Side-chain substitutions in a nanobody against a lactose-specific IIA component

The target was the lactose-specific IIA component of a sugar phosphotransferase system from Coriobacteriales, possibly a single domain of the full protein.

Target sequence: MTAEDLEALQLTCFEIIGYVGAAKSSYVGSIAKAKEGDFEGAESLIREGDDNYNRGHSVHMKLLQADAAGDRDPVAPLILLHAEDQMASAETVKILATNLIAVYQELKELQKS

Starting nanobody (VHH) sequence: EVQLVESGGGLVQPGGSLTLSCAASGFTISSYIMAWYRQAPGKKRELVAGIGTKGSTLYADSVKGRFTISRDNAKNSVYLQMNSLRAEDTAVYYCAAMDLDEGSPEYGRFYWGQGTLVTVSS

Predicted structure:
């Protein structure tokens, strides 16, 4: 791997981390909206998060495709491991956010008498 | 304290030019990837341009040929030269940074500025 190839990979990882970080922020924000009773706002933030996650995932898919085509470097820089960890973190936060939104919806329904 | 402070936003006519600046404090940008993102009202935040520690650049397709990112490590600053501006470029523009010094305890941490508004309208 040349120094130029490494820098290009670092920029790609940066792009992934930025998009999935933005996705995670939207998912966390959706929980706060649900707590306020703004379930339309919560759903909008889940969709915004999904759009950003999918952008990051599309960038990551290009790396996977290049790897399968015979990318020869057996060593990934630490920033690539970080990018993959942030993708997993965003997926986990989404799962928790959608479940917490459902809990707030049930609480709102129980408060109706 | 790590800070990124954007400046240079404002109102500009279609076809005009504007230069955004991002001044970093609390760290030196030499080991950082620097980038510009933007977010229009009701839209998702998107990457506009990025620049690596050794000067390689990345641009969104929508701005290629019109925008130029540059860095000045001596001034601890990053710039976005925006030419041939269009109404679709209207957004809040954010500076972003990520530490690539593997010896740093902040390695891989992503920092955002507060944003500067660019409005393109006649």
């Amino acid at each position: 791997m040349t120094a130029e190839d490494l820098e290009a990979l670092q920029l790609t990882c940066f792009e992934i981390i930025g998009y999935v970080g933005a996705a995670k922020s939207s998912y966390v924000g959706s929980i706060a909206k649900a707590k306020e009773g703004d379930f339309e706002g919560a759903e909008s933030l889940i969709r915004e998060g999904d759009d950003n996650y999918n952008r990051g995932h599309s960038v990551h898919m290009k790396l996977l495709q290049a790897d399968a085509a015979g990318d020869r470097d057996p060593v990934a820089p630490l920033i690539l491991l970080h990018a993959e960890d942030q993708m997993a973190s965003a997926e986990t936060v989404k799962i928790l956010a959608t479940n917490l939104i459902a809990v707030y919806q049930e609480l709102k329904e129980l408060q109706k008498s | 304290e790590v800070q990124l402070v954007e400046s240079g936003g404002g109102l500009v006519q279609p076809g005009g030019s504007l230069t955004l600046s991002c001044a970093a404090s609390g760290f030196t940008i030499s080991s950082y990837i620097m980038a510009w993102y933007r977010q229009a009202p009701g839209k998702k935040r998107e990457l506009v341009a990025g620049i690596g520690t050794k000067g390689s650049t990345l641009y969104a397709d929508s701005v290629k040929g019109r925008f130029t990112i540059s860095r000045d490590n001596a001034k601890n600053s990053v710039y976005l030269q925006m030419n041939s501006l269009r109404a679709e470029d209207t957004a809040v523009y954010y500076c972003a940074a990520m530490d690539l010094d593997e010896g740093s305890p902040e390695y891989g941490r992503f920092y955002w500025g507060q944003g500067t508004l660019v409005t393109v309208s006649s």

The site lay on target helices, where hydrophobic Leu11, Phe14, Ile17, Leu78 and Ile79 were accompanied by charged residues such as Glu7, Glu15 and Arg55. The starting binder met this surface with its three variable loops, CDR1, CDR2 and CDR3, and with part of its framework. Residues are numbered sequentially along each chain, without an antibody numbering scheme.

Nothing here was measured; every structure and every effect on binding was predicted. A script chose the substitutions, and each variant was ranked against the reference, the best design so far, from which it was made. The starting design was the first reference.

1. The variant with asparagine in place of Gly55 and tyrosine in place of Leu58 lost predicted affinity. Both CDR2 residues had made only glancing contact, Gly55 with target Glu7 and Leu58 with target Leu11 and Glu15. The variant could not be placed reliably on the target, and neither substitution could be singled out as the cause.

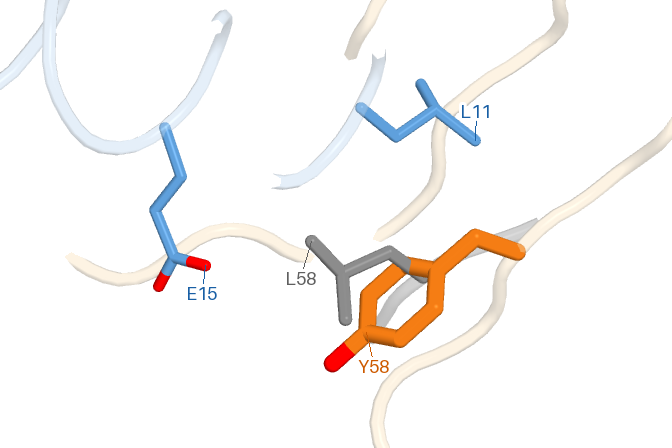
Tyrosine in place of Leu58 near target Leu11 and Glu15, with the old side chain gray, the new one orange and target residues blue. In every panel, a dashed line is a polar contact in that particular model; a bond that most other predictions lack is treated as absent in the text.

2. Lysine in place of Ser56, with alanine in place of Phe110, amounted to a predicted downgrade to binding. Ser56 in CDR2 had hydrogen-bonded to target Glu7, while Phe110 in CDR3 had rested against target Phe14 and Gly18. No dependable complex emerged. Removing the aromatic ring may have left a hydrophobic gap, although this trial did not separate the two changes.

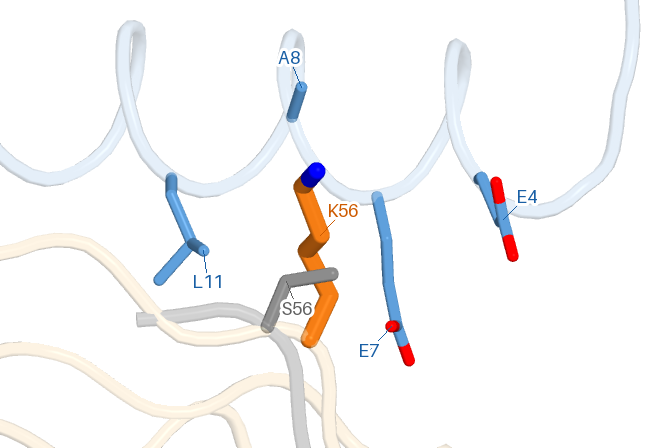
Lysine in place of Ser56, with target Glu4, Glu7, Ala8 and Leu11.

3. Leucine in place of Lys54 registered as a predicted regression from the reference. This CDR2 lysine had lain against target Glu7 and hydrogen-bonded to it through the backbone. The variant's position was uncertain. Leucine has the same backbone groups, so the loss may have reflected the removal of a positive charge near an acidic residue.

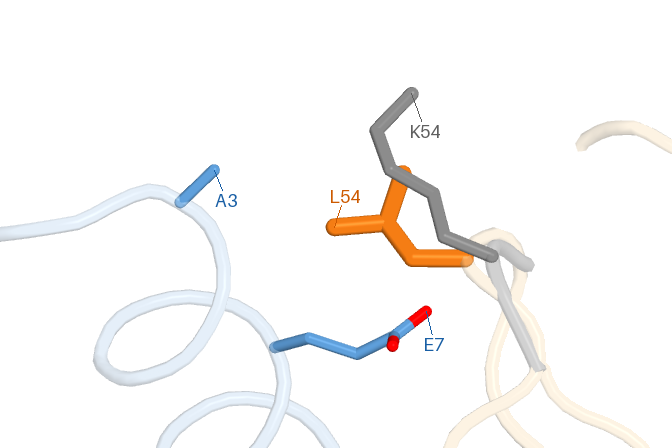
Leucine in place of Lys54, overlaid on the reference pose near target Ala3 and Glu7.

4. With alanine in place of Lys54 and glycine in place of Asp99, binding was expected to be poorer. The lysine beside target Glu7 was again removed, whereas Asp99 in CDR3 had made no lasting target contact. No clear binding geometry resulted. Either lost charge or a more flexible CDR3 could have been responsible.

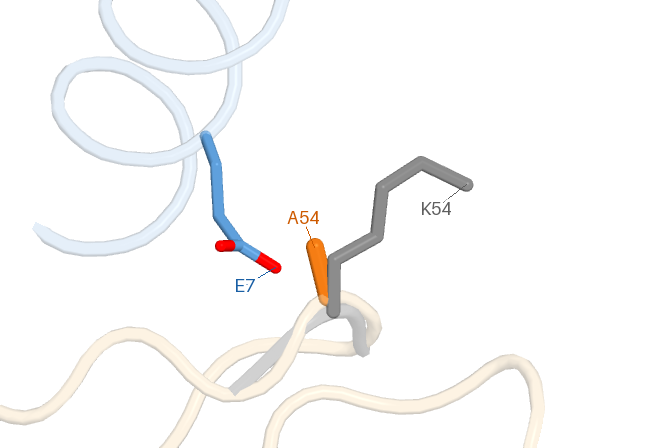
Alanine in place of Lys54, overlaid on the reference pose near target Glu7.

5. The variant with leucine in place of Met98 and alanine in place of Leu100 lost computed affinity. In CDR3, Met98 had nestled among target Phe14, Ile17 and Ile79, and Leu100 had met target Gln10 and Ile79. The new contacts could not be established, but branching one side chain and shortening the other plausibly spoiled the fit.

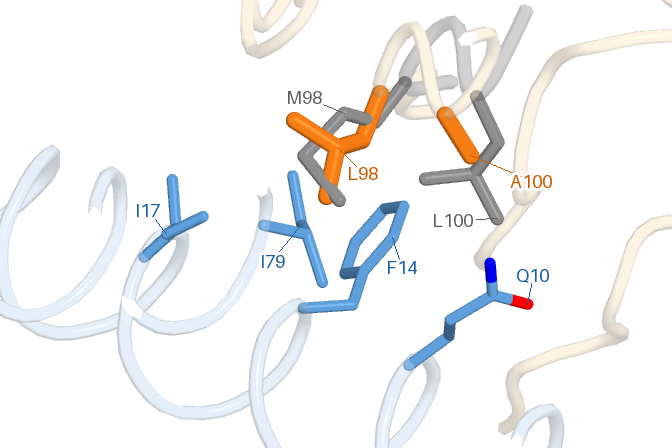
Leucine in place of Met98 and alanine in place of Leu100, with target Gln10, Phe14, Ile17 and Ile79.

6. Threonine in place of Leu100, with methionine in place of Glu102, was a downgrade to modelled binding. Glu102 in CDR3 had only brushed target Leu78. The variant had no trustworthy placement. Smaller, more polar threonine may have covered target Gln10 and Ile79 less well than leucine, though its effect was not isolated.

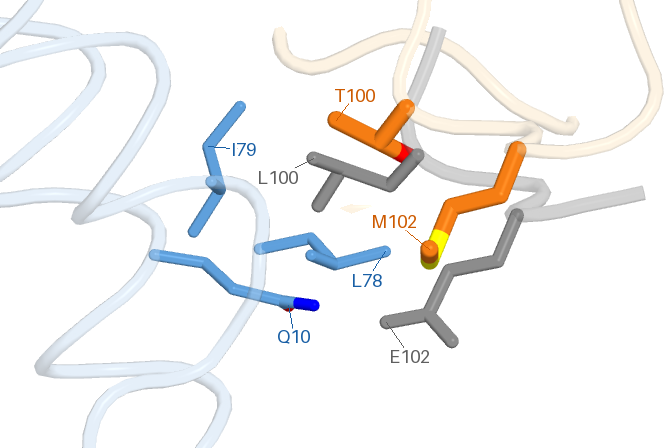
Threonine in place of Leu100 and methionine in place of Glu102, with target Gln10, Leu78 and Ile79.

7. Leucine in place of Ile33 and arginine in place of Gly50 marked a predicted regression from the reference. Ile33 in CDR1 had contacted target Gln10, Leu11 and Phe14, and Gly50 in CDR2 had grazed the same Leu11. No convincing complex was obtained. A long, charged arginine may have lacked room beside that hydrophobic target residue.

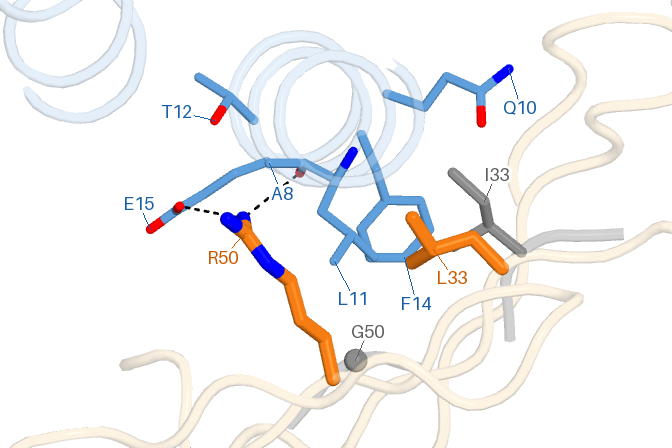
Leucine in place of Ile33 and arginine in place of Gly50, with target Gln10, Leu11, Phe14 and Glu15.

8. With proline in place of Arg109 and leucine in place of Phe110, binding was predicted to be poorer. Arg109 had no persistent target partner, but Phe110 had covered target Phe14 and Gly18. The new arrangement was unresolved. Proline might have distorted CDR3, or leucine might have been a poor replacement for a broad, flat ring.

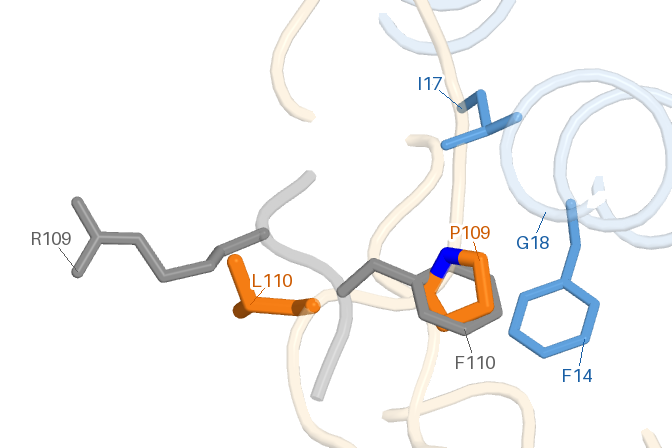
Proline in place of Arg109 and leucine in place of Phe110, overlaid on the reference pose near target Phe14, Ile17 and Gly18.

9. The variant with phenylalanine in place of Gly50 and tyrosine in place of Leu100 lost predicted affinity. Both substitutions added aromatic bulk, the first near target Leu11 and the second where leucine had met target Gln10 and Ile79. Crowding was a reasonable inference, but there was no reliable structure to confirm it.

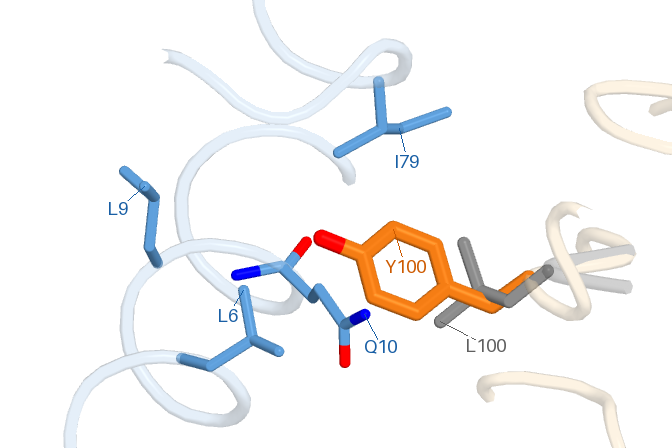
Tyrosine in place of Leu100, overlaid on the reference pose near target Leu6, Leu9, Gln10 and Ile79.

10. Leucine in place of Gly52 counted as a downgrade to computed binding. This CDR2 glycine had sat just within reach of target Glu7 and Leu11, and the variant found no well-defined position. Glycine may have mattered by allowing a close approach, or a backbone turn that other residues adopt less easily.

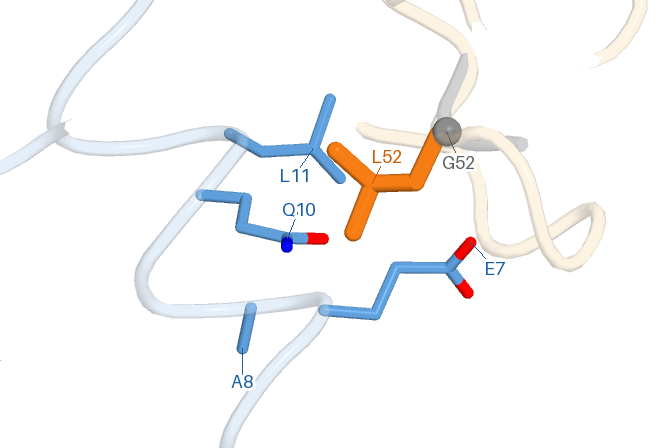
Leucine in place of Gly52, overlaid on the reference pose near target Glu7, Ala8, Gln10 and Leu11.

11. Leucine in place of Gly108 registered as a predicted improvement on the reference. The CDR3 glycine had offered a backbone hydrogen bond to target His82, whereas leucine laid a side chain against target Leu78, Ile79 and His82. Binder Leu100 and Tyr107 lost their contacts with Ile79, including the tyrosine's hydrogen bond to its backbone. The new hydrophobic packing apparently outweighed those losses, and this variant became the reference.

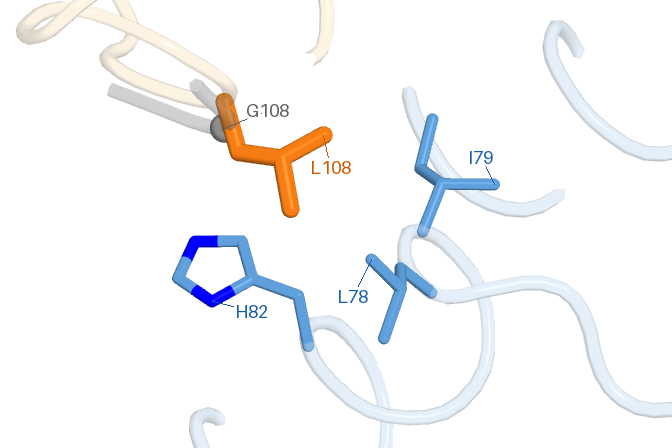
Leucine in place of Gly108, with target Leu78, Ile79 and His82.

12. With lysine in place of both Ser56 and Leu58, binding was expected to be far better. Lys56 gave up serine's side-chain hydrogen bond to target Glu7 but kept the backbone bond and packing there, adding a salt bridge to target Glu4 and contact with target Ala8 and Leu11. Where leucine had scarcely reached the target, Lys58 lay against Leu11 and formed a salt bridge with Glu15. Lysine probably suited this helix because its hydrocarbon stem can cover nonpolar surface while its charged tip reaches a glutamate. The gain belonged to the pair, and both were carried forward.

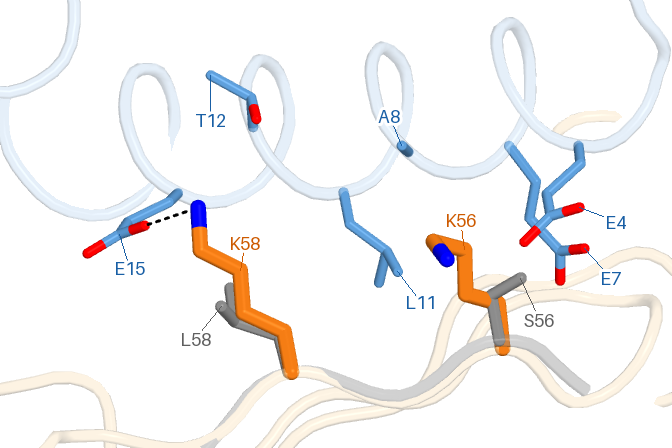
Lysine in place of Ser56 and Leu58, with target Glu4, Glu7, Ala8, Leu11 and Glu15.

13. The variant with proline in place of Gly52 and isoleucine in place of Thr53 lost a great deal of predicted affinity. Proline made firmer contact with target Leu11, but position 53 lost its backbone hydrogen bond to target Glu7. Binder Lys56 also ceased to pack against target Glu7, Ala8 and Leu11, suggesting that the pair had disturbed the seating of CDR2.

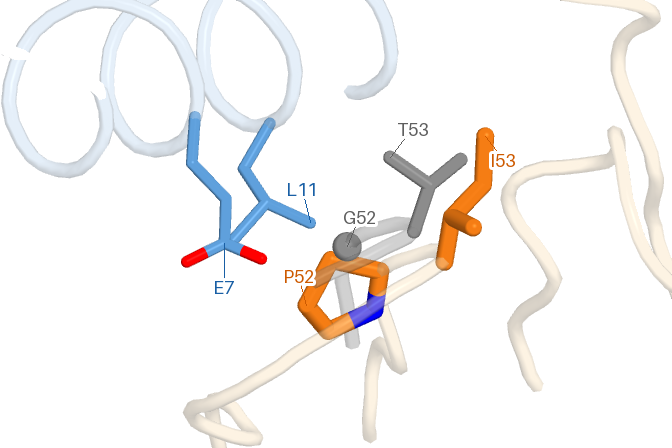
Proline in place of Gly52 and isoleucine in place of Thr53, with target Glu7 and Leu11.

14. Isoleucine in place of Glu102, with threonine in place of Leu108, amounted to a large downgrade to modelled binding. Glu102 had no stable target contact in the reference, whereas Leu108 engaged target Leu78, Ile79 and His82. Loss of the leucine's packing seemed the likelier cause, but the changes came together and yielded no dependable complex.

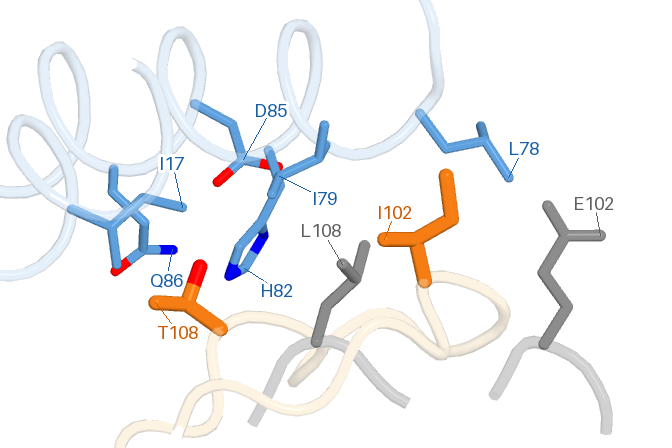
Isoleucine in place of Glu102 and threonine in place of Leu108, overlaid on the reference pose near target Leu78, Ile79 and His82.

15. Leucine in place of Ile33 and alanine in place of Gly50 marked a predicted improvement on the reference. Leu33 met target Gln10 and Phe14 as isoleucine had, Ala50 still only skimmed target Leu11, and binder Tyr37 lost contact with target Phe14. These contacts did not explain the gain. Both substitutions were carried forward. The result pointed to arginine as the difficulty in trial 7, although the reference had since changed.

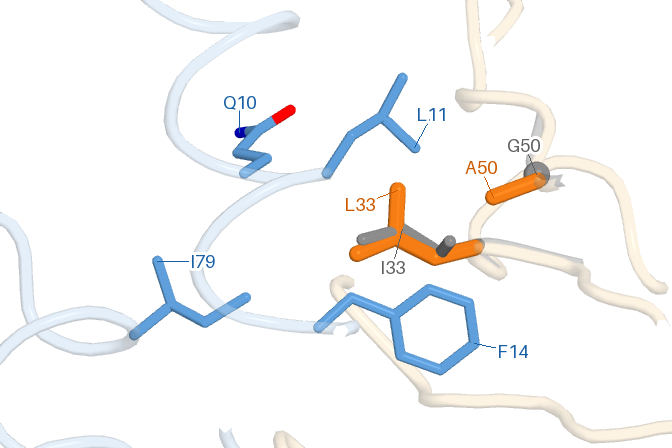
Leucine in place of Ile33 and alanine in place of Gly50, with target Gln10, Leu11 and Phe14.

16. With lysine in place of Gly52, binding was predicted to be far poorer. Glycine had only light contact with target Glu7 and Leu11, yet the variant could not be positioned with confidence. Even a charge complementary to the glutamate was disfavored here, supporting the inference that space or backbone shape governed this position.

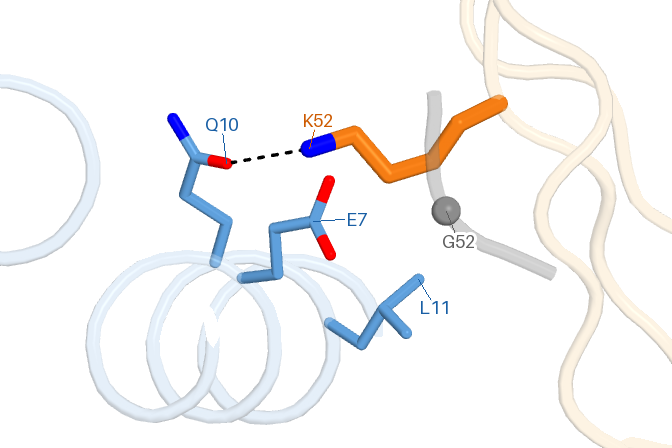
Lysine in place of Gly52, with target Glu7, Gln10 and Leu11.

17. The variant with glutamate in place of Gly55 roughly kept its predicted affinity. Both residues hydrogen-bonded to target Glu7 through the backbone, and the new side chain added no contact, perhaps because it pointed away from the acidic surface. The substitution was not carried forward.

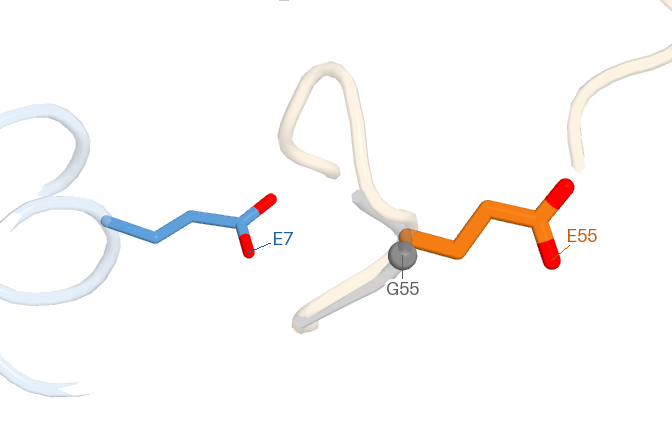
Glutamate in place of Gly55, with target Glu7.

18. Isoleucine in place of Gly52, with tyrosine in place of Lys54, was a severe downgrade to computed binding. Gly52 had bordered target Glu7 and Leu11, and the backbone of Lys54 had bonded to that glutamate. No reliable arrangement emerged. Both positions had fared poorly when changed alone, so either substitution could have contributed.

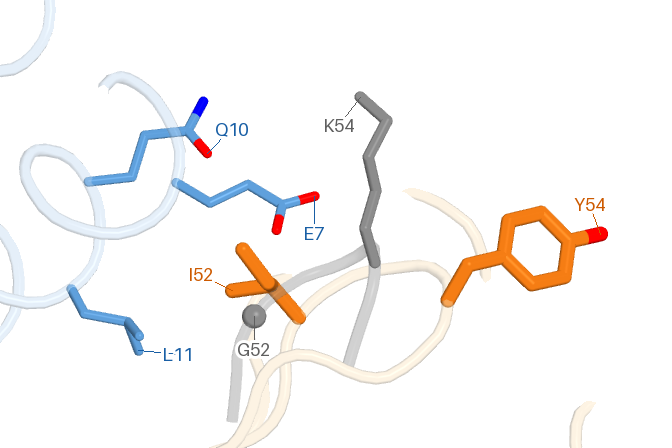
Isoleucine in place of Gly52 and tyrosine in place of Lys54, with target Glu7, Gln10 and Leu11.

19. Aspartate in place of Leu33 and asparagine in place of Tyr107 registered as a large predicted regression from the reference. Leu33 had rested on target Gln10 and Phe14, and Tyr107 in CDR3 on target Leu78. The variant's contacts were uncertain. Burying a charge beside phenylalanine and losing the tyrosine ring were both plausible costs.

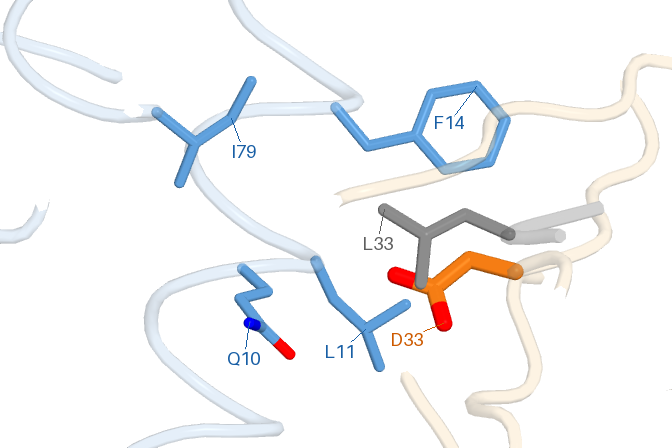
Aspartate in place of Leu33, with target Gln10, Leu11, Phe14 and Ile79.

The best design overall was that of trial 15, which differed from the start by Leu33, Ala50, Lys56, Lys58 and Leu108. Its predicted binding was far better than that of the starting design, and its interface was modelled with confidence.

Final sequence: EVQLVESGGGLVQPGGSLTLSCAASGFTISSYLMAWYRQAPGKKRELVAAIGTKGKTKYADSVKGRFTISRDNAKNSVYLQMNSLRAEDTAVYYCAAMDLDEGSPEYLRFYWGQGTLVTVSS

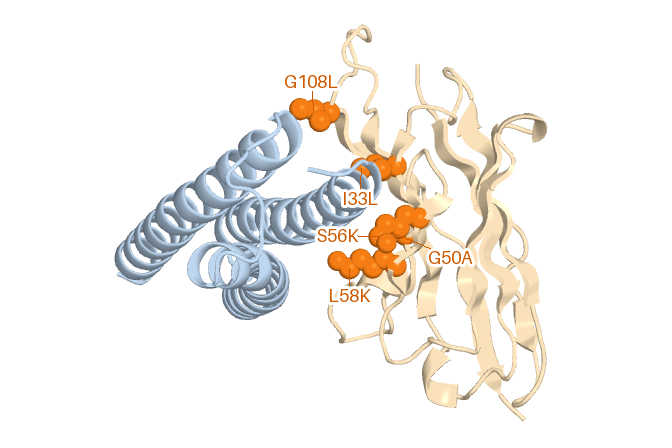
The whole final complex, with the target pale blue, the binder pale orange and side chains that differ from the start as orange spheres.

The predictions favored hydrophobic cover for the nonpolar part of the site. Binder Leu33, Ala35, Met98 and Phe110 surrounded target Phe14, binder Leu100 met target Gln10, and binder Leu108 covered target Leu78, Ile79 and His82, with Tyr107 alongside. In the framework, Glu46 paired with target Arg55, and Tyr37 and Leu47 lay against target Tyr19, although these positions were never varied.

Along the acidic helix, the predictions favored lysines at binder positions 56 and 58 together, reaching target Glu4 and Glu15. They also favored keeping Lys54, Gly52 and a small residue at position 50, with the backbone of binder residues 53 to 56 bonded to target Glu7. They argued against any of the tested side chains at position 52 and, on the less direct evidence of paired substitutions, against bulk at 50, departures from Met98 and Leu100, and smaller or more polar residues at 33, 107, 108 and 110.